# Side-chain changes in a minibinder against an Aphanomyces astaci protein

The target was the formyl transferase C-terminal domain-containing protein from Aphanomyces astaci.

Target sequence: MNMQMWRAVGETVGVMCAFASKSVMLIEMHVPSVADVAAMETHMATWTSPPRLDQVDAGSFFYDRFYNALWVRTADTKWVVVTKVQPAGRKVFTPADFANQNKLHPRTQYEFDAVLKE

Starting binder sequence: GKELILADFKIDLKEKMSSDDTLDNLFMVYTQILRLKESGQPFEVNIEIKYSKKNEKNVKLFNSLVSEALN

Structure prediction before any mutation:
């Protein structure tokens, strides 16, 4: 997936992608602070199966149940925190709603895919 | 002039929690401490952790991380 828009955007911009072969719009997001990134990456290092952060590609994401957020990897090995998504044909979901609908587990790496062109 | 921030954190680590859930709870507090440090305001933290022996390794890791962040 091409996540280049993520580096240029520090505020709300709709980003179309796919998950589980269905279109999803990422509609509310922000760039985490240095402190938030440091805390999250230190925490990830303590997981049973820590991600190798130099090998987490842009578009990969993790569900943060405590802050109700999706941590999405961007190009240049940074993060964007997504707080609202809209699956095609559905209402706006929080990350918790999205995780419940798609049976996402915390501390597990998932991938957004590029939307297929029509 | 900056005002002193007083932060009081109480963490109850239930015996039934998994190691990962225990760490999740501890890292919620660790995040707040890093945010306080980032703010540039002087602060004091008091952290009370209720835990059992099964959590001891994770609590020791947390204490080490907090100590490093505050030094």
């Amino acid at each position: 997936m091409n996540m280049q828009m993520w580096r240029a955007v520090g505020e709300t911009v709709g980003v179309m992608c796919a998950f589980a072969s269905k279109s999803v719009m990422l509609i509310e997001m922000h760039v985490p602070s240095v402190a938030d990134v440091a805390a999250m990456e230190t925490h990830m290092a303590t997981w049973t199966s820590p991600p190798r952060l130099d090998q987490v590609d842009a578009g990969s994401f993790f569900y943060d149940r405590f802050y109700n957020a999706l941590w999405v990897r961007t190009a240049d090995t940074k993060w964007v925190v997504v707080t609202k998504v809209q699956p095609a044909g559905r209402k706006v979901f929080t990350p918790a709603d999205f995780a419940n609908q798609n049976k996402l587990h915390p501390r597990t790496q998932y991938e957004f895919d590029a939307v297929l062109k029509e | 002039g900056k005002e002193l921030i007083l932060a009081d954190f109480k963490i109850d680590l239930k015996e039934k929690m998994s190691s990962d859930d225990t760490l999740d709870n501890l890292f919620m507090v660790y995040t707040q401490i890093l945010r306080l440090k980032e703010s540039g305001q002087p602060f004091e933290v008091n952290i009370e952790i209720k835990y059992s022996k099964k959590n001891e390794k994770n609590v020791k890791l947390f204490n080490s991380l907090v100590s490093e962040a505050l030094n």

All structures and binding effects described here were predicted by a model, and experiments might show something different.

## 1. Methionine 28 to proline

Changing methionine 28 to proline, in the binder's first helix, was predicted to be beneficial relative to the starting design. Both side chains lay against target Phe66. Elsewhere, binder Asp24 lost its contact with that ring, and binder Glu38 lost hydrogen bonds to the target's Ser33 and Val34 backbone. These contacts did not explain the gain, particularly as proline usually disturbs a helix. The variant became the incumbent, the design on which further changes were made.

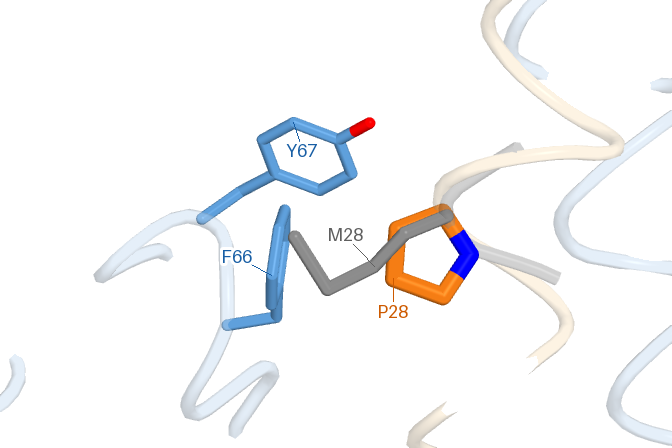
Methionine 28 to proline, with the old side chain in gray, the new one in orange, and target Phe66 and Tyr67 in blue. Here and below, any dashes link polar atoms that lie close in one sampled model; the discussion ignores those that don't recur across predictions.

## 2. Lysine 16 to aspartate

In a binder loop, lysine 16 to aspartate was predicted to be neutral. Neither residue made lasting contact with the target, which may be why reversing the charge mattered so little. Binder Glu38 regained its hydrogen bond to target Ser33 without evident benefit, and the incumbent kept Lys16.

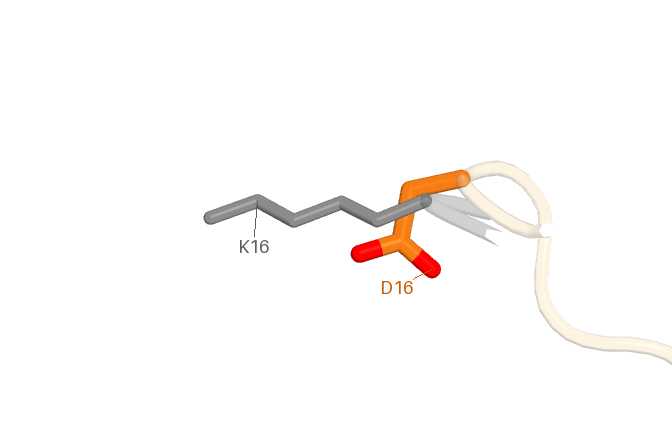
Lysine 16 to aspartate, with no target residue near enough to be drawn.

## 3. Threonine 31 to valine

Threonine 31 to valine, in the first helix, was predicted to be strongly deleterious. Valine touched target Ala39 and Tyr67 just as threonine had in the incumbent, so no lost contact accounted for the result. The two residues are similar in shape, but valine has a methyl group where threonine has a hydroxyl, suggesting that polarity mattered here. Thr31 was retained.

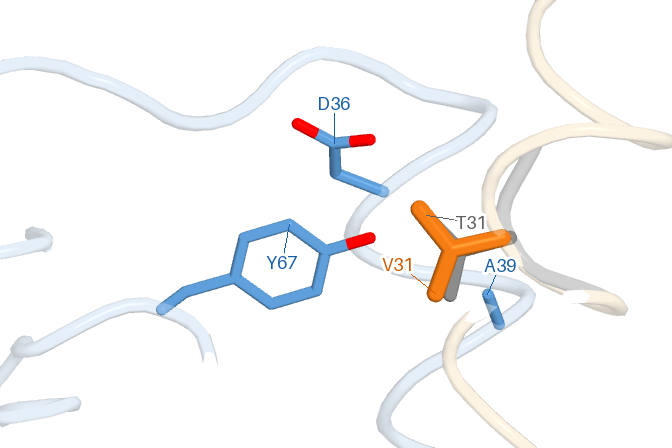
Threonine 31 to valine, beside target Asp36, Ala39 and Tyr67.

## 4. Arginine 35 to lysine

A turn farther along the helix, arginine 35 to lysine was predicted to be strongly deleterious. Lysine preserved the salt bridge to target Asp36, but binder Glu38 lost its hydrogen bond to the backbone of target Ala35. Positive charge alone therefore seemed insufficient. Arginine's longer reach and flat guanidinium group may have positioned this end of the helix more favorably. The incumbent stood.

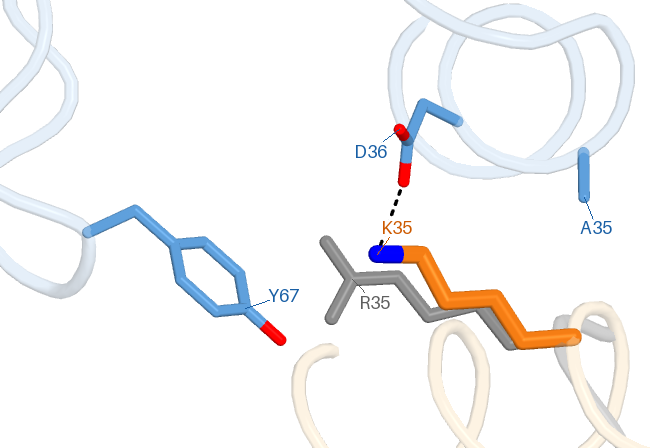
Arginine 35 to lysine, with target Ala35, Asp36 and Tyr67.

## 5. Phenylalanine 27 to serine

The change of phenylalanine 27 to serine, in the first helix, was predicted to be strongly deleterious. The ring had rested against Thr42, His43 and Thr46 on a target helix. With serine, the binder could not be placed reliably, so its new contacts were uncertain. A small polar side chain probably could not cover the same surface, and Phe27 stayed.

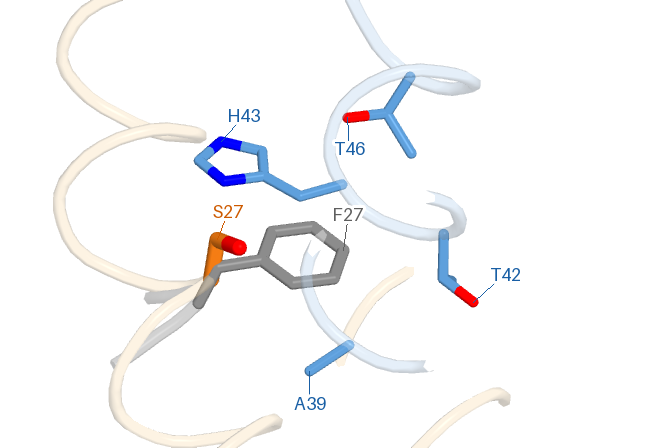
Phenylalanine 27 to serine, with the variant overlaid on the earlier design's pose beside target Ala39, Thr42, His43 and Thr46.

## 6. Aspartate 20 to glycine

Early in the first helix, aspartate 20 to glycine was predicted to be strongly deleterious. Aspartate had nestled against target loop residues Trp47, Thr48 and Arg107, forming hydrogen bonds to the side chain and backbone of Thr48 and a salt bridge with Arg107. Glycine, which has no side chain, made no persistent target contact. Loss of this polar network was the likely cause, and the change was discarded.

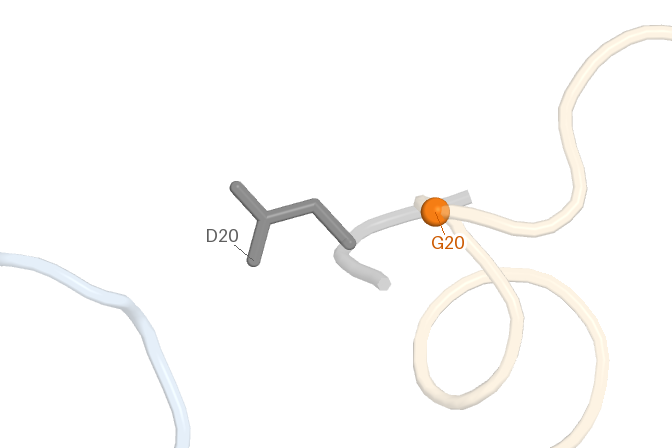
Aspartate 20 to glycine, with the old binder overlaid on the new pose and no target residue near enough to be drawn.

## 7. Arginine 35 to histidine

Arginine 35 to histidine was predicted to be strongly deleterious. The salt bridge to target Asp36 gave way to a hydrogen bond, consistent with histidine being shorter and mostly uncharged. As with lysine, binder Glu38 lost its bond to the backbone of target Ala35. Together, the variants suggested a need for arginine's particular geometry, and the incumbent kept it.

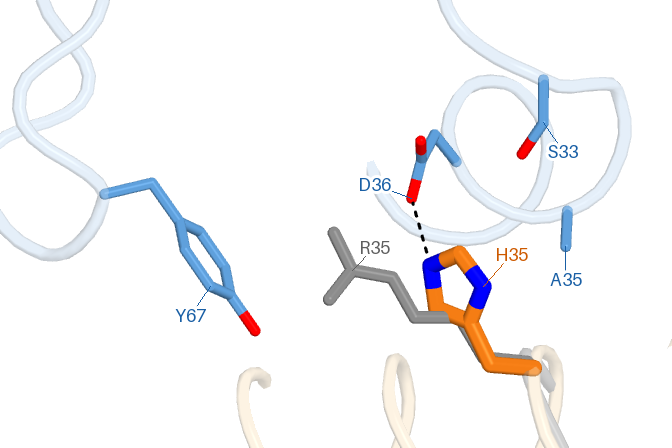
Arginine 35 to histidine, near target Ser33, Ala35, Asp36 and Tyr67.

## 8. Tyrosine 30 to asparagine

Converting tyrosine 30 to asparagine, in the first helix, was predicted to be strongly deleterious. Tyrosine had covered target Ala39 and Thr42, whereas asparagine only grazed these residues and Ala38.

Neighboring contacts also shifted. Binder Phe27 left target Thr42 and Thr46 and met Ala39. Binder Asp24 lost its hydrogen bond to target His43, while gaining a salt bridge with Arg65 and contact with Phe66. The tyrosine ring may thus have helped seat the whole helix, and it was retained.

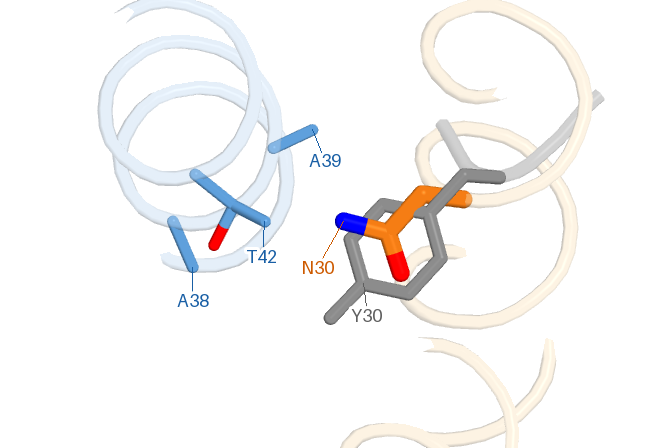
Tyrosine 30 to asparagine, with target Ala38, Ala39 and Thr42.

## 9. Tyrosine 30 to phenylalanine

Tyrosine 30 to phenylalanine was predicted to be deleterious, though less so than asparagine. The ring still lay against target Ala39 and Thr42, which probably limited the damage. The missing hydroxyl apparently contributed something, but the contacts did not reveal what. The incumbent was unchanged.

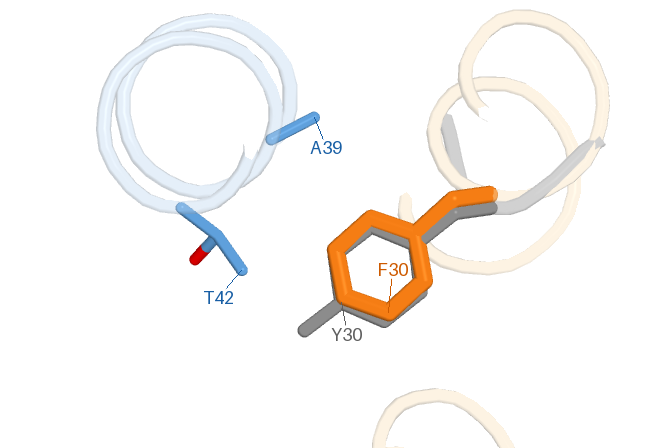
Tyrosine 30 to phenylalanine, beside target Ala39 and Thr42.

## 10. Phenylalanine 27 to glutamine

Changing phenylalanine 27 to glutamine was predicted to be strongly deleterious. The incumbent's ring had spanned target Thr42, His43 and Thr46, but the variant had no dependable binding arrangement. Although longer than serine, glutamine is flexible and polar, and presumably made a poor substitute for a flat hydrophobic face. Phe27 remained.

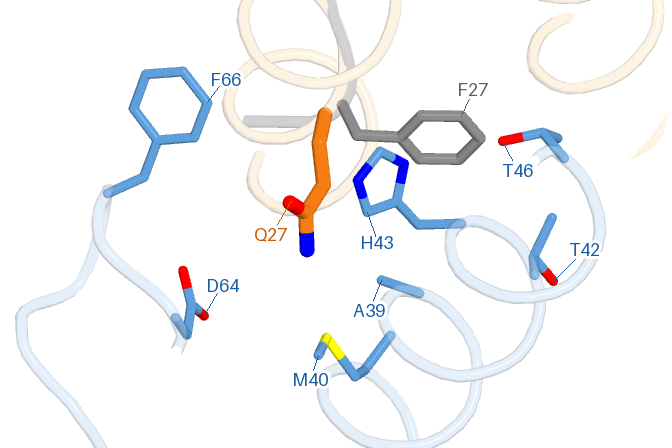
Phenylalanine 27 to glutamine, among target residues including Thr42, His43, Thr46 and Phe66.

## 11. Asparagine 55 to glutamine

In the binder's second helix, asparagine 55 to glutamine was predicted to be beneficial. Neither side chain engaged the target consistently, so the contacts offered no explanation. Glutamine generally suits helices better than asparagine and may have supported the binder's own fold. This variant, carrying Pro28 and Gln55, became the incumbent.

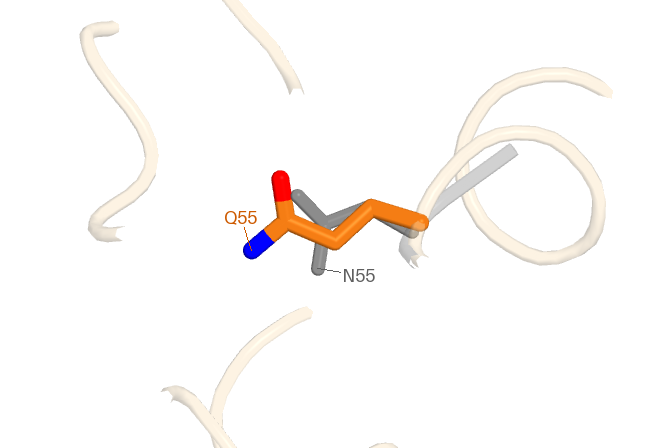
Asparagine 55 to glutamine, with no target residue close enough to appear.

## 12. Aspartate 20 to isoleucine

Aspartate 20 to isoleucine was predicted to be strongly deleterious. Isoleucine still touched target Arg107, but its hydrocarbon side chain could supply neither the salt bridge nor the hydrogen bonds to target Thr48. Binder Asp21 also lost its salt bridge to that arginine, binder Asp24 stopped packing against it, and binder Glu38 lost its bond to the backbone of target Ala35. Bulk seemed unable to replace the carboxylate, and Asp20 stayed.

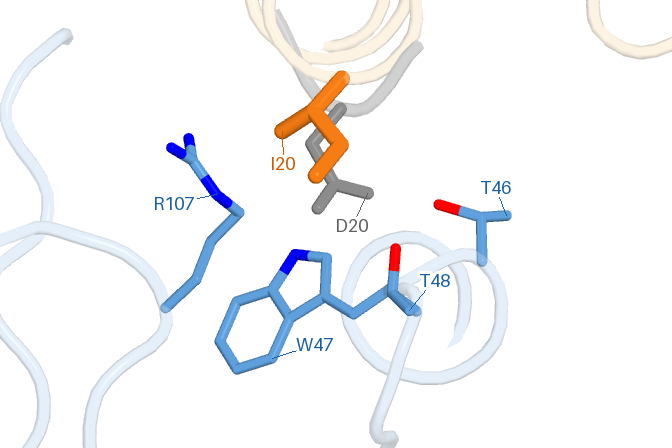
Aspartate 20 to isoleucine, with target Thr46, Trp47, Thr48 and Arg107.

## 13. Phenylalanine 27 to histidine

The change of phenylalanine 27 to histidine was predicted to be strongly deleterious. The binder's placement became uncertain, leaving it unclear whether any packing against target Thr42, His43 and Thr46 survived. Histidine is aromatic but smaller and more polar, so a ring alone was apparently not enough. All the replacements tried here pointed to a need for hydrophobic bulk, and the incumbent stood.

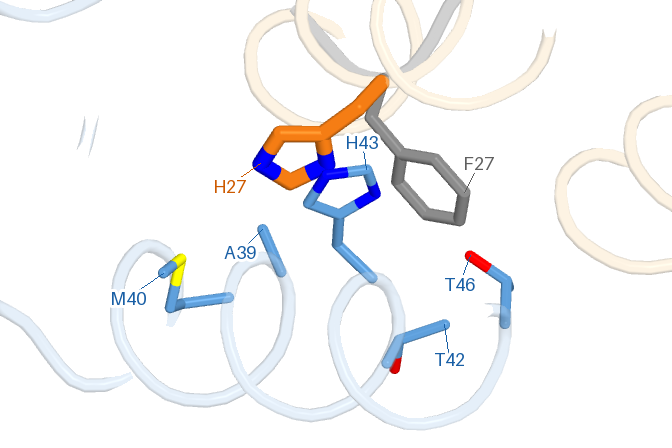
Phenylalanine 27 to histidine, near target Ala39, Met40, Thr42, His43 and Thr46.

## 14. Leucine 61 to arginine

Leucine 61 to arginine, in the second helix, was predicted to be neutral. Both residues leaned against target Thr46, and the new charge formed no salt bridge with the target. Arginine's hydrocarbon stem may have served in place of leucine. With no clear gain, the incumbent kept Leu61.

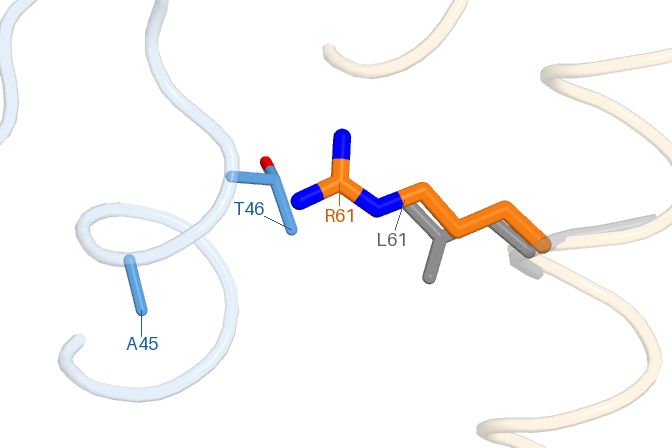
Leucine 61 to arginine, beside target Ala45 and Thr46.

## 15. Aspartate 20 to arginine

Changing aspartate 20 to arginine was predicted to be strongly deleterious. The new side chain touched target Arg107, bringing like charges together where there had been a salt bridge, and the hydrogen bonds to target Thr48 disappeared. Packing was also lost between binder Asp24 and target Arg107, and between binder Leu61 and target Thr46. Repulsion probably contributed, although glycine and isoleucine suggested that removing the carboxylate was costly in itself. The change was not kept.

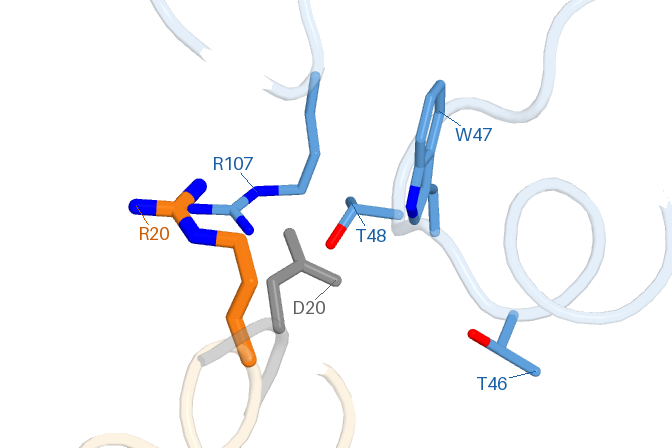
Aspartate 20 to arginine, near target Thr46, Trp47, Thr48 and Arg107.

## 16. Tyrosine 30 to valine

Tyrosine 30 to valine was predicted to be strongly deleterious. Whereas tyrosine had rested on target Ala39 and Thr42, no trustworthy placement emerged for the variant. Valine is hydrophobic but short and branched, and probably could not reach across the same patch. Phenylalanine's milder penalty supported a preference for a ring. Tyr30 remained.

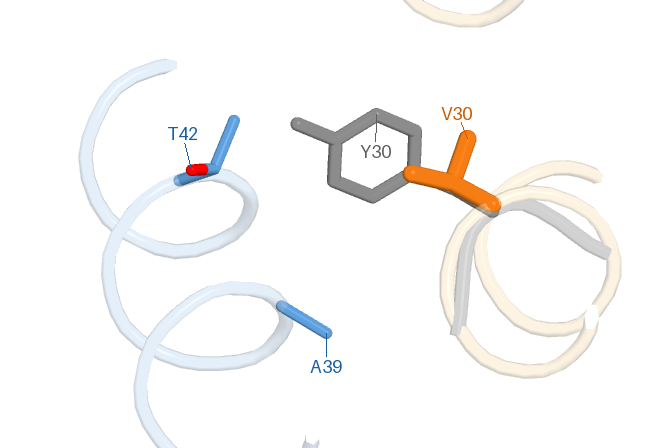
Tyrosine 30 to valine, with target Ala39 and Thr42.

## 17. Leucine 34 to valine

In the first helix, leucine 34 to valine was predicted to be strongly deleterious. Leucine had spanned target Ala35, Ala38 and Ala39, while valine reached only Ala35. Binder Thr31 also parted from target Tyr67, and binder Glu38 lost its bond to the backbone of target Ala35. Because alanines project so little, covering them probably required leucine's extra length. The incumbent was retained.

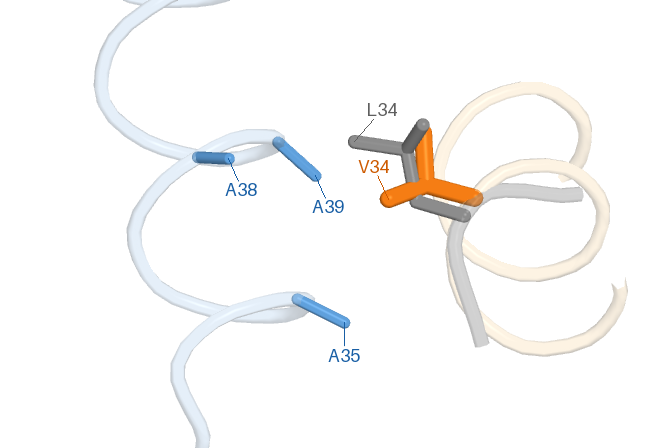
Leucine 34 to valine, beside target Ala35, Ala38 and Ala39.

## 18. Leucine 23 to methionine

Leucine 23 to methionine, in the first helix, was predicted to be beneficial. Both side chains sat against target Thr46, so no new partner explained the gain. Unbranched and flexible, methionine may have fitted that surface more closely. The variant became the incumbent.

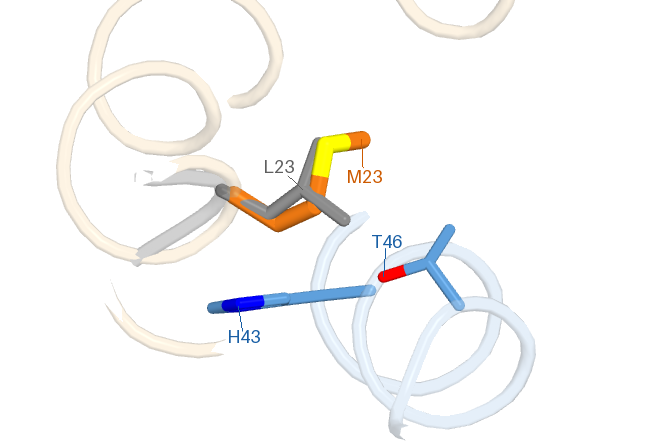
Leucine 23 to methionine, with target His43 and Thr46.

## The resulting design

The best design combined methionine 28 to proline, asparagine 55 to glutamine and leucine 23 to methionine. Together, these changes were predicted to be strongly beneficial relative to the start, and the interface was modelled with confidence.

Final binder sequence: GKELILADFKIDLKEKMSSDDTMDNLFPVYTQILRLKESGQPFEVNIEIKYSKKQEKNVKLFNSLVSEALN

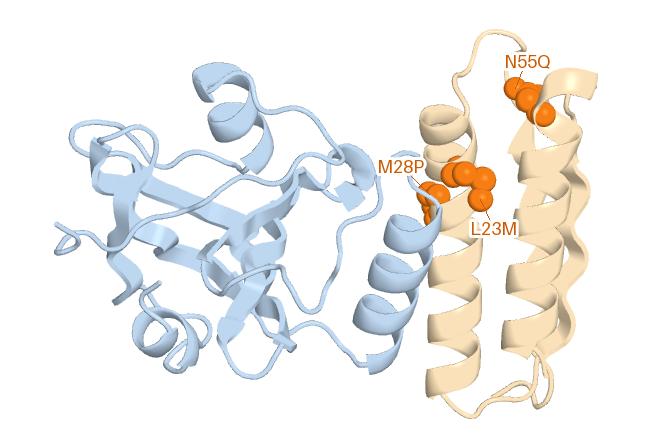
The whole final complex, with the target in pale blue, the binder in pale orange and the side chains that differ from the start as orange spheres.

## What the target wanted from a binder

The predictions favored a binder helix with a largely hydrophobic middle and polar anchors at both ends. In the middle, they favored a large nonpolar ring at binder position 27 against target Thr42, His43 and Thr46, and tyrosine at position 30 over target Ala39 and Thr42. Threonine was preferred to valine at binder position 31, as was leucine at position 34, where it covered the target's alanine patch.

At one end, the predictions favored the carboxylate of binder Asp20, which linked target Thr48 and Arg107. Binder Asp21 and Asp24 also paired with that arginine, although neither was varied. At the other end, they favored binder Arg35 opposite target Asp36. Nearby, the hydrogen bond from binder Glu38 to the backbone of target Ala35 disappeared in several deleterious variants, but its own contribution was never isolated.

The computed gains came from binder Met23, Pro28 and Gln55, none of which added a target partner, while positions 16 and 61 tolerated the charge changes tried. Overall, the predictions favored keeping the central side chains and anchors intact, and avoiding loss of the acid at binder position 20, smaller or more polar residues at 27, loss of the ring at 30, and even the seemingly conservative replacements tried at 30, 31, 34 and 35.